# Design review: a nanobody against a YCII-related domain-containing protein

Target, a YCII-related domain-containing protein from Heterotrichida (possibly one domain of it): MLQSSLQRFKHYLLTYKYVADMAAKRGPHREAHIAYAKAFEPKGLLLGGALQDPIDSGILLFDSDEATVKEYARNDPYTKNGLVTDFTVREIMLAFGTIKPK

Starting nanobody (VHH): QVQLVESGGGLVQPGGSLRLSCAASGSVDFTIGMGWYRQAPGKQRELVAHITSSGSINYADSVKGRFTISRDNAKNTVYLQMNSLKPEDTAVYYCNERYFRRRSTSPYTMRLEDSWGQGTQVTVSS

A model of the two together, with the target as the first chain:
């Protein structure tokens, strides 16, 4: 705690697995999900999207603590409406690329 | 491993009322919510009413205005008050809980699971 807590944010990868036929089933919830995601951009959400062909997974990258990412996942309209069958939260070390910590 | 036990079914005349109860036991990492489903002979199981962990409620169109779902958090019990019962409401009524639980084989993964009760018969007949 003493030496490591002062210097840097950690990064977390949130991965969703979605229900079958997510493209159709997300319709009633998609606007709420996007609004929810945008509310977390000031809280460290750096990037989010859905895998395509089919839409069966979501990927979200956070610059935050793990508790914030777990809060995000638990309260996501997609999770609360049963569209997420599994989710995983894991720390990721950002080694290269063009996405910058805030 | 959530266990669900329904009670309160029975035989009632048209226009009558029944109150179903579903007591939940066991542990989960977090709940999405609980609900009631029903299945009449020869038909598919259908949603009747659902209450989320945040208190949002959804009813099937066929029961709106007649049925009320509620939850007693202290008793970990969900209720279905059924008023103005019709013969079309005759079915086995099942309690369901949807919840996330951490998988033992993947400690970083939370999995959506369902638990179902054994069902309670509701019969609306003169």
């Amino acid at each position: 705690m003493l030496q490591s807590s002062l210097q840097r944010f950690k990064h977390y990868l949130l991965t969703y697995k979605y229900v079958a036929d997510m493209a159709a089933k997300r319709g009633p919830h998609r606007e709420a999900h996007i609004a929810y995601a945008k509310a977390f951009e000031p809280k460290g959400l750096l990037l989010g999207g859905a895998l395509q062909d089919p839409i069966d997974s979501g990927i979200l990258l956070f610059d935050s603590d793990e508790a914030t990412v777990k809060e995000y996942a638990r309260n996501d309209p997609y999770t609360k409406n049963g569209l997420v069958t599994d989710f995983t939260v894991r720390e990721i070390m950002l080694a290269f690329g063009t996405i910058k910590p805030k | 491993q959530v266990q669900l036990v329904e009670s309160g079914g029975g035989l009632v005349q048209p226009g009558g009322s029944l109150r179903l109860s579903c007591a939940a036991s066991g542990s989960v990492d977090f709940t999405i919510g609980m609900g009631w489903y029903r299945q009449a002979p020869g038909k598919q199981r259908e949603l009747v009413a659902h209450i989320t962990s945040s208190g949002s409620i959804n009813y099937a169109d066929s029961v709106k205005g007649r049925f009320t779902i509620s939850r007693d958090n202290a008793k970990n019990t969900v209720y279905l008050q059924m008023n103005s019962l019709k013969p079309e409401d005759t079915a086995v009524y099942y309690c369901n809980e949807r919840y996330f639980r951490r998988r033992s084989t993947s400690p970083y993964t939370m999995r959506l699971e369902d638990s179902w009760g054994q069902g309670t018969q509701v019969t609306v007949s003169s």

The site combined an exposed target strand, running from Thr85 to Arg90, with the helical and loop surface beside it. In the starting design, the nanobody's CDR3 lay along that strand, with backbone hydrogen bonds from binder Tyr108, Met110 and Leu112 to target Val89, Phe87 and Thr85, respectively. Binder Phe30 in CDR1 and Phe100 in CDR3 both rested against target Thr79 and Phe87, while binder Ile32 met target Lys80.

All structures and effects on binding described here were predicted by computer, not measured in a laboratory. Residues are numbered sequentially along each chain, without an antibody numbering scheme. Every change was made in the binder, and each design was compared with the reference, the best design up to that point.

## 1. Phe100→Trp

Phe100→Trp was expected to hurt binding greatly. In the reference, this CDR3 ring lay against target Thr79, Val84 and Phe87, a largely nonpolar patch. With tryptophan, the nanobody could not be placed reliably on the target. The larger indole may have needed more room than the patch offered.

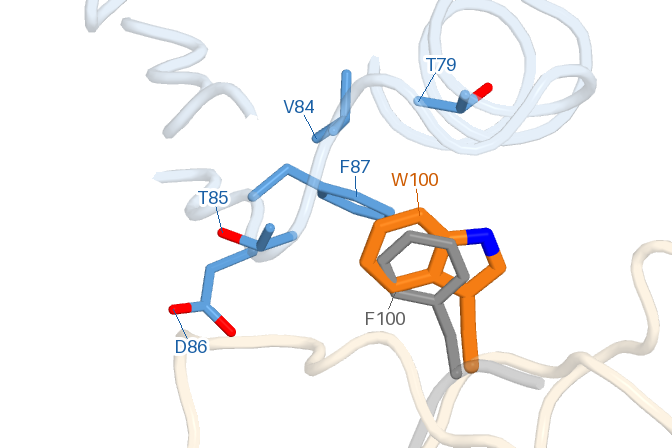
Phe100→Trp near target Thr79, Val84 and Phe87, with the old side chain gray, the new one orange and target residues blue. Throughout, dashed lines are the polar contacts of just the one model drawn; some don't hold up in repeat predictions, and the text doesn't count them.

## 2. Phe30→Gln/Leu112→His

The pair Phe30→Gln/Leu112→His was expected to do considerable harm. Binder Phe30 had covered target Arg74, Thr79 and Phe87, while Leu112 had rested on Gly82 and Thr85 at one end of the strand pairing. No dependable binding arrangement emerged. Both changes made a hydrophobic contact more polar, and their effects could not be separated.

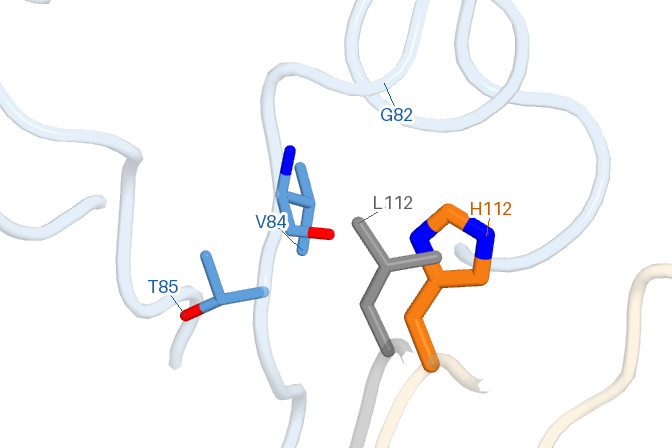
Leu112→His beside target Gly82, Val84 and Thr85.

## 3. Phe30→Tyr/Phe100→Trp

With Phe30→Tyr/Phe100→Trp, the expected effect was strongly harmful. The rings that had shared target Thr79 and Phe87 stayed aromatic, but each grew and gained a polar group, and the complex became uncertain. Since Trp100 had already fared badly alone, this design said little about Tyr30.

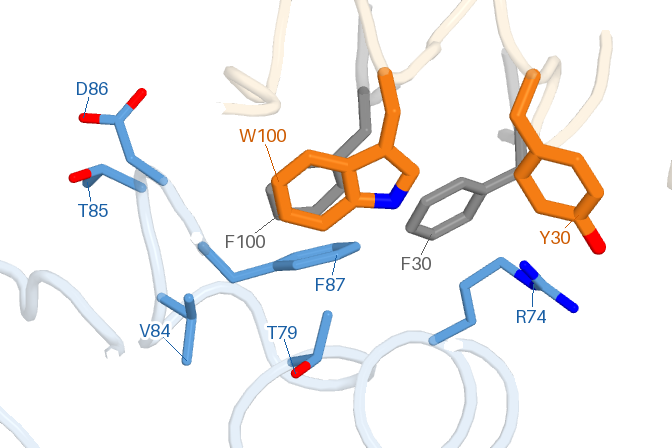
Phe30→Tyr/Phe100→Trp near target Arg74, Thr79, Val84 and Phe87.

## 4. Phe100→Leu

Phe100→Leu was expected to hurt substantially. Leucine kept the position hydrophobic but removed the flat ring that had met target Thr79, Val84 and Phe87, and no trustworthy pose remained. Taken with the tryptophan result, this suggested that the patch selected for size and shape as well as nonpolar character.

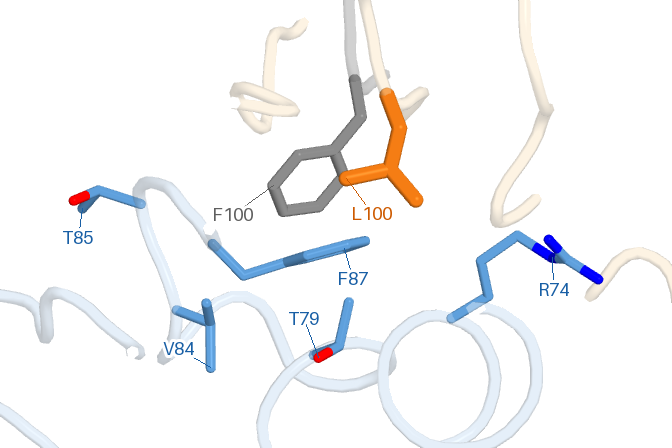
Leu100 in place of binder Phe100, with target Thr79, Val84 and Phe87.

## 5. Leu112→Pro

Leu112→Pro came with a large expected loss of binding. The leucine had touched target Gly82 and Thr85, and its backbone had hydrogen-bonded to Thr85. The variant had no well-defined position on the target. Proline lacks an amide hydrogen and restricts the backbone, so it could have disturbed the strand pairing as well as removing the leucine's packing.

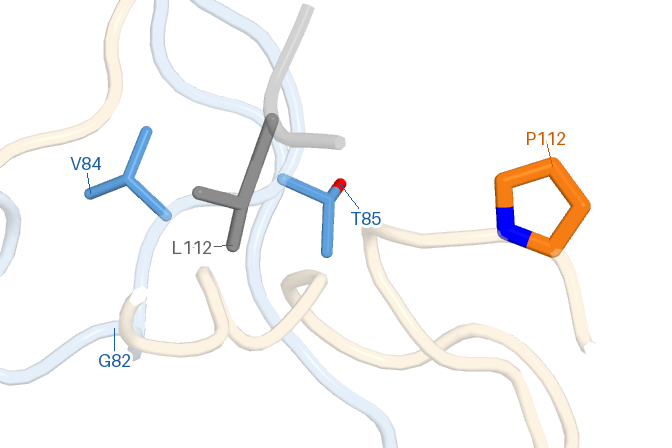
Leu112→Pro laid onto the earlier design's pose, beside target Gly82, Val84 and Thr85.

## 6. Phe100→Gln/Thr109→Leu

Phe100→Gln/Thr109→Leu was expected to be very damaging. Glutamine put a polar amide where a ring had covered target Val84 and Phe87. Leucine removed the hydroxyl of binder Thr109, a residue that had hydrogen-bonded to target Thr88 and leaned on Asp86. The docking became unreliable, and either change could have been responsible.

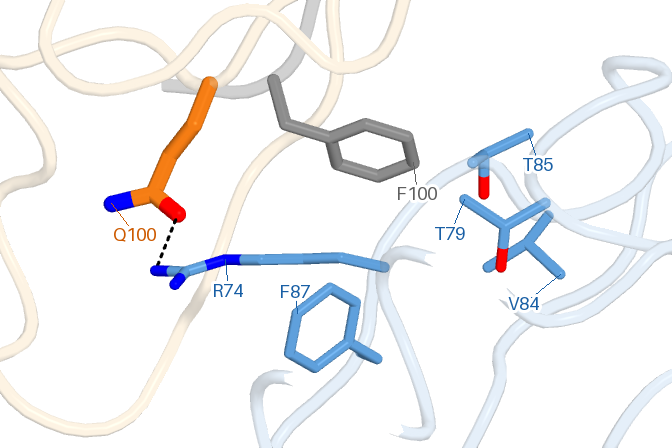
Phe100→Gln among target Thr79, Val84 and Phe87.

## 7. Tyr108→Arg/Arg111→Tyr

Exchanging two CDR3 side chains through Tyr108→Arg/Arg111→Tyr was expected to hurt severely. Binder Tyr108 had lain against target Arg90 while pairing with the Val89 backbone, and binder Arg111 had lain against Asp86. Their replacements could not be placed with confidence. Moving the positive charge away from an aspartate and toward another arginine may have been unfavorable, though neither change was tested alone.

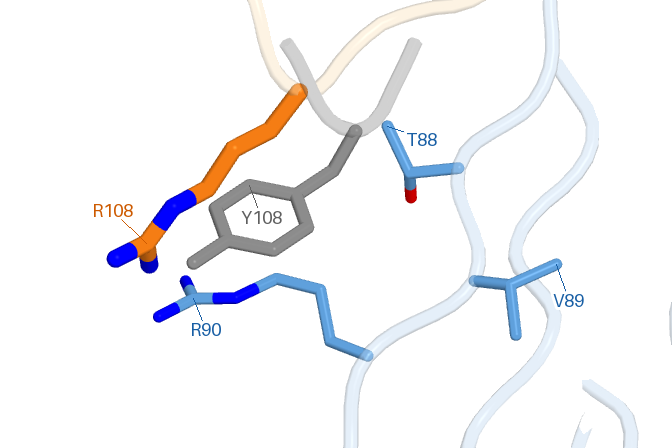
Tyr108→Arg alongside target Thr88, Val89 and Arg90.

## 8. Phe30→Glu/Met110→Arg

For Phe30→Glu/Met110→Arg, the expectation was much weaker binding. Both original side chains had touched target Phe87, and Met110 had also paired with its backbone. No convincing complex formed in the prediction. Although glutamate might in principle complement target Arg74, surrounding the Phe87 ring with charges probably carried a heavy cost in lost hydration.

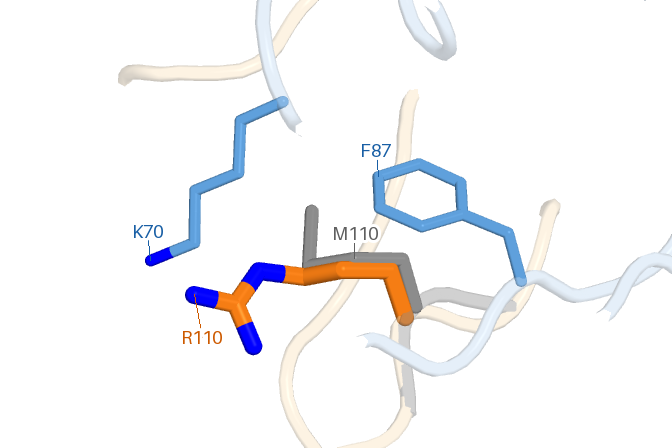
Met110→Arg near target Lys70 and Phe87.

## 9. Arg98→Ser

Arg98→Ser was expected to hurt a great deal. This arginine, at the base of CDR3, had only grazed target Asn81 and Gly82, yet without it the pose was no longer dependable. Such marginal contacts did not explain the result. A role in supporting the loop's shape was possible but unproven.

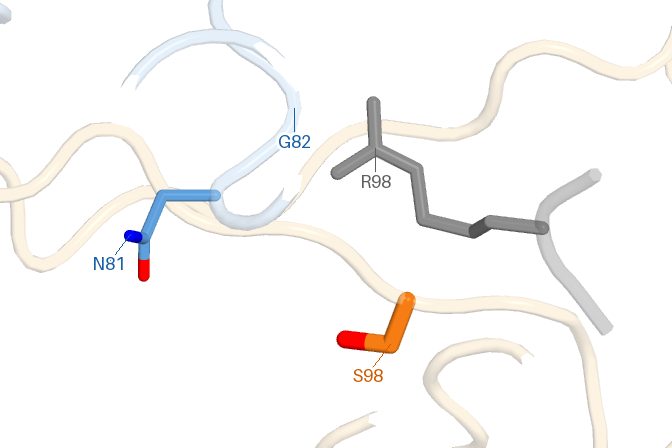
Arg98→Ser laid onto the earlier design's pose, with target Asn81 and Gly82.

## 10. Arg111→Lys

Arg111→Lys was expected to hurt, though less severely than the preceding changes. The arginine had rested against target Asp86. Lysine retained both the positive charge and a long, flexible chain, but gave no reliable arrangement at the site. Charge alone therefore seemed insufficient to satisfy this position.

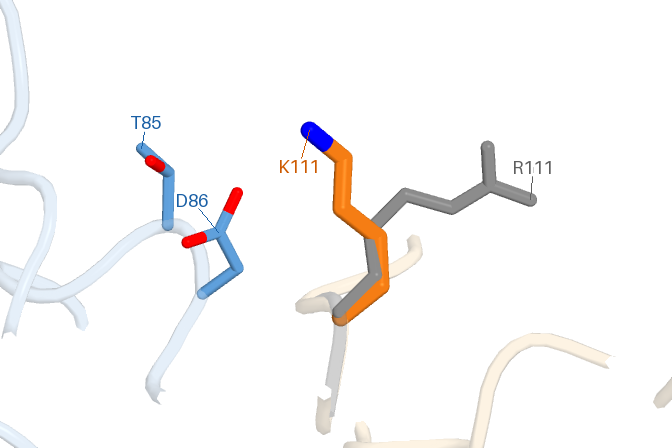
Arg111→Lys next to target Thr85 and Asp86.

## 11. Arg111→Gln

A large penalty was expected from Arg111→Gln. Glutamine offered a neutral amide that could in principle hydrogen-bond to target Asp86, the arginine's partner, but the nanobody's placement was left in doubt. Having a hydrogen-bond donor was apparently not enough either, perhaps because its reach and orientation mattered.

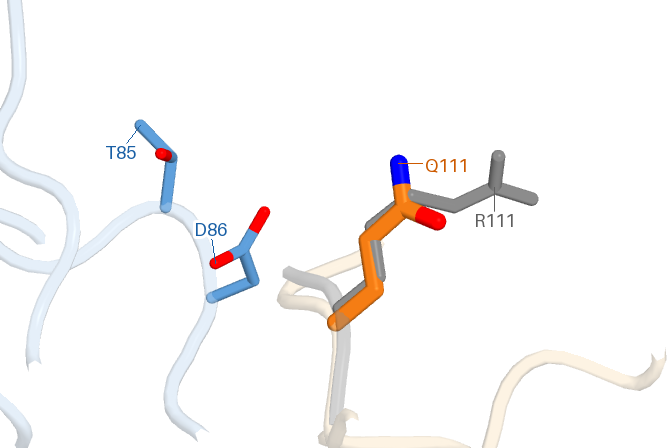
Gln111 replacing binder Arg111, beside target Thr85 and Asp86.

## 12. Leu112→Asn

Leu112→Asn was expected to weaken binding sharply. Asparagine is close to leucine in size and, unlike proline, keeps the amide hydrogen available for pairing with target Thr85. Even so, no credible pose resulted. This suggested that the nonpolar side chain, which had rested on Gly82 and Thr85, mattered in its own right.

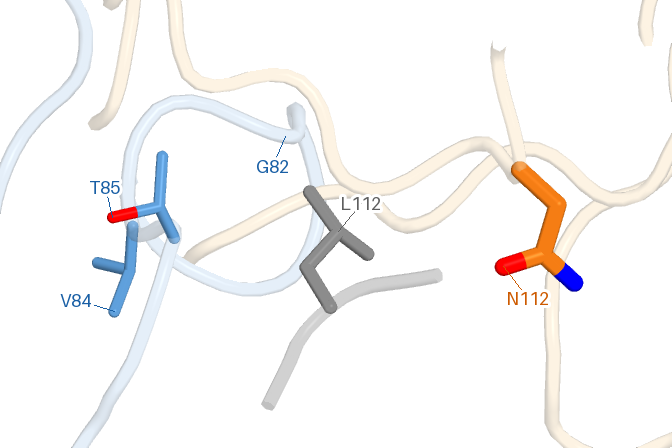
Leu112→Asn laid onto the earlier design's pose, near target Gly82, Val84 and Thr85.

## 13. Phe30→Val

Changing Phe30→Val was expected to hurt badly. The CDR1 ring had spanned target Arg74, Thr79 and Phe87, linking the helical surface to the strand, and without it the binding geometry was unresolved. Valine, although hydrophobic, was probably too short to bridge those residues.

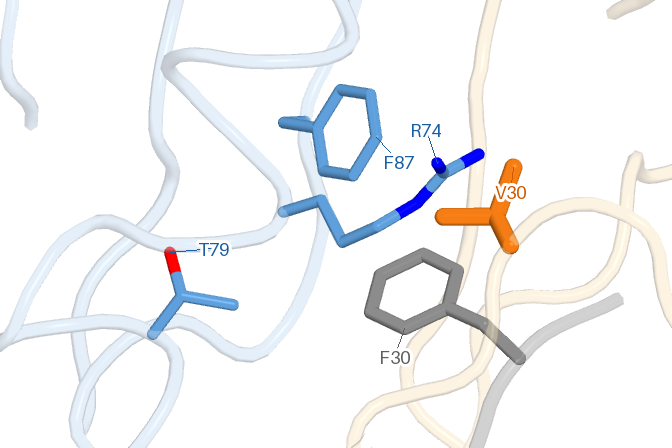
Phe30→Val facing target Arg74, Thr79 and Phe87.

## 14. Phe30→Trp/Met110→Phe

Phe30→Trp/Met110→Phe was also expected to do major harm. Both positions had contacted target Phe87, and both received bulkier rings, with Phe110 giving up methionine's flexibility. The resulting model was too uncertain to assign contacts. Crowding around Phe87 was a plausible cause, but it could not be pinned on either change.

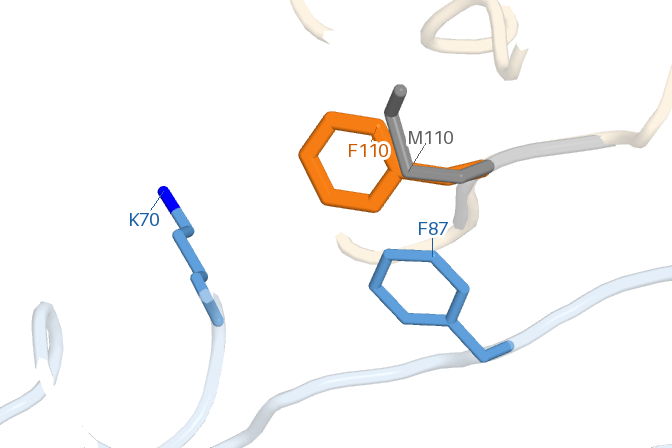
Met110→Phe with target Lys70 and Phe87.

## 15. Gly33→Pro

The expected cost of Gly33→Pro was large. This CDR1 glycine had made no consistent contact with the target, and the proline variant could not be docked reliably. Direct contacts offered no explanation. Proline may have distorted the loop that presented binder Phe30 and Ile32 to the target's helical surface.

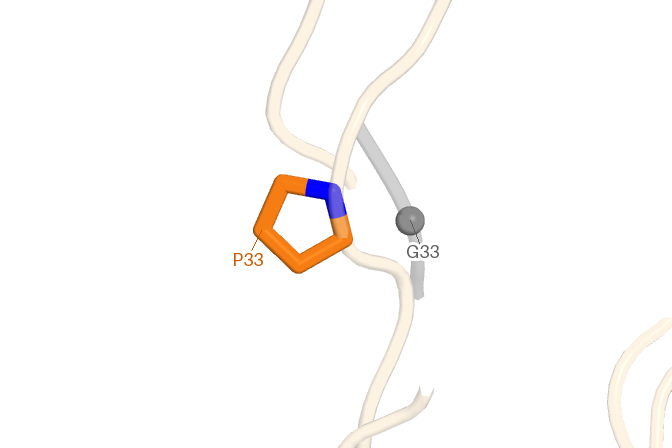
Gly33→Pro in the binder, with no target residue close enough to be drawn.

## 16. Arg111→Ser

Arg111→Ser was expected to help. Where arginine had simply lain against target Asp86, serine made a hydrogen bond to it, although binder Leu112 lost its contact with target Gly82. Given the lysine and glutamine results, a short donor held close to the paired backbones seemed to suit Asp86 better than a long, mobile one. This design became the reference, and Ser111 was carried forward.

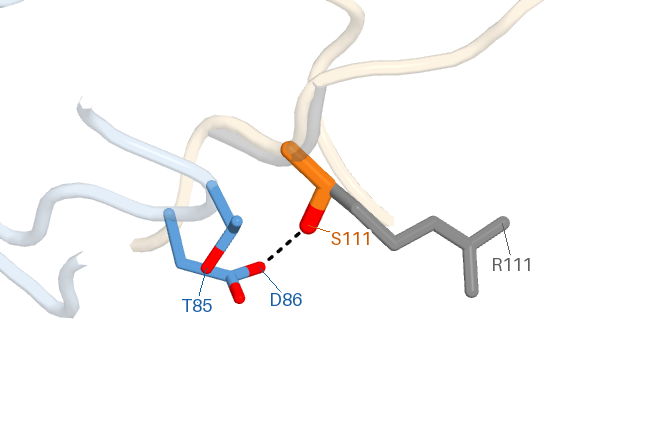
Arg111→Ser beside target Thr85 and Asp86.

## 17. Ser106→Gly/Asp114→Glu

Added to the Ser111 reference, Ser106→Gly/Asp114→Glu was expected to help binding. Neither CDR3 position touched the target consistently before or after, but contacts elsewhere changed. Binder Pro107 came to rest on target Arg90, and Tyr108 left Arg90 to lie against Lys70 and Val89. Binder Phe100 lost its contact with Val84.

Glycine's backbone freedom may have let the neighboring residues settle differently, but the contribution of Glu114 could not be separated from it. Both changes were kept in the new reference.

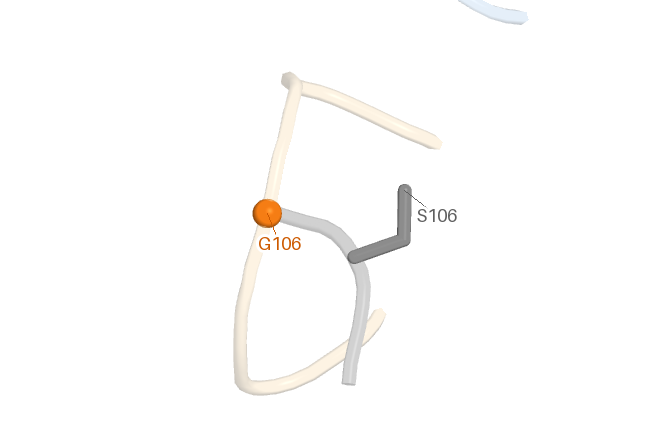
Ser106→Gly in the binder, with no target residue near enough to be shown.

## 18. Pro107→Gln/Thr109→Gln

Pro107→Gln/Thr109→Gln was expected to hurt considerably. Binder Pro107 had rested on target Arg90, whereas Gln107 hydrogen-bonded to Asp86 and lay against Asp86 and Thr88. Gln109 touched Asp86 but lacked the threonine's hydrogen bond to Thr88.

The whole pose shifted. Binder Tyr108 lost both its backbone bond and its packing with target Val89, and Phe30 left Thr79 and gained Lys70. Binder Thr31 formed a backbone hydrogen bond with target Arg74, which Ile32 now touched as well. These new contacts apparently did not compensate for the disturbed strand pairing, and neither change was kept.

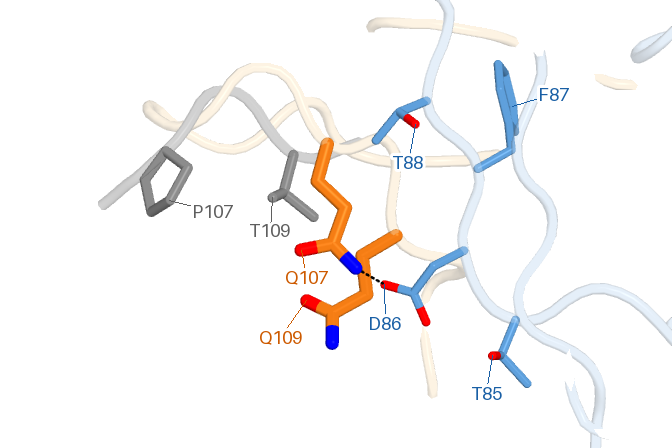
Pro107→Gln/Thr109→Gln with the old binder laid onto the new pose, along target Thr85, Asp86, Phe87 and Thr88.

## The best design

Design 17 was the best overall, carrying Ser106→Gly/Arg111→Ser/Asp114→Glu. It was expected to bind much better than the starting nanobody, although its predicted interface was only moderately confident.

Final sequence: QVQLVESGGGLVQPGGSLRLSCAASGSVDFTIGMGWYRQAPGKQRELVAHITSSGSINYADSVKGRFTISRDNAKNTVYLQMNSLKPEDTAVYYCNERYFRRRSTGPYTMSLEESWGQGTQVTVSS

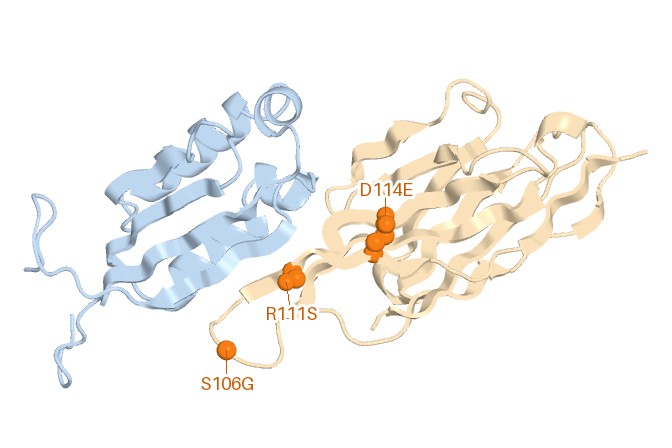
The whole final complex, with the target pale blue, the binder pale orange and the side chains that differ from the start as orange spheres.

## What this target wants from a binder

The predictions favored a CDR3 paired along the target's exposed strand, with the backbones of binder Tyr108, Met110 and Leu112 bonded to target Val89, Phe87 and Thr85. Beside it, they favored phenylalanine at binder positions 30 and 100, covering target Thr79 and Phe87, with Phe30 also reaching Arg74. Smaller hydrophobic residues were poor substitutes at both positions, as was tryptophan at 100. Leucine was preferred at 112, and Ile32, never varied, stayed against target Lys80.

On the strand's polar face, the best model used short hydroxyl side chains: binder Ser111 for target Asp86 and Thr109 for Thr88. Farther along, Pro107 met target Arg90 and Tyr108 met Lys70 and Val89, an arrangement that appeared with Gly106 and Glu114 together. Support for keeping Pro107, Tyr108, Thr109 and Met110 was less direct, since they were only changed in pairs.

The predictions argued against adding charge or bulk around target Phe87, placing lysine or glutamine at binder position 111, and introducing proline at 33 or 112. They also favored keeping binder Arg98 and Gly33, even though those residues made little or no contact with the target.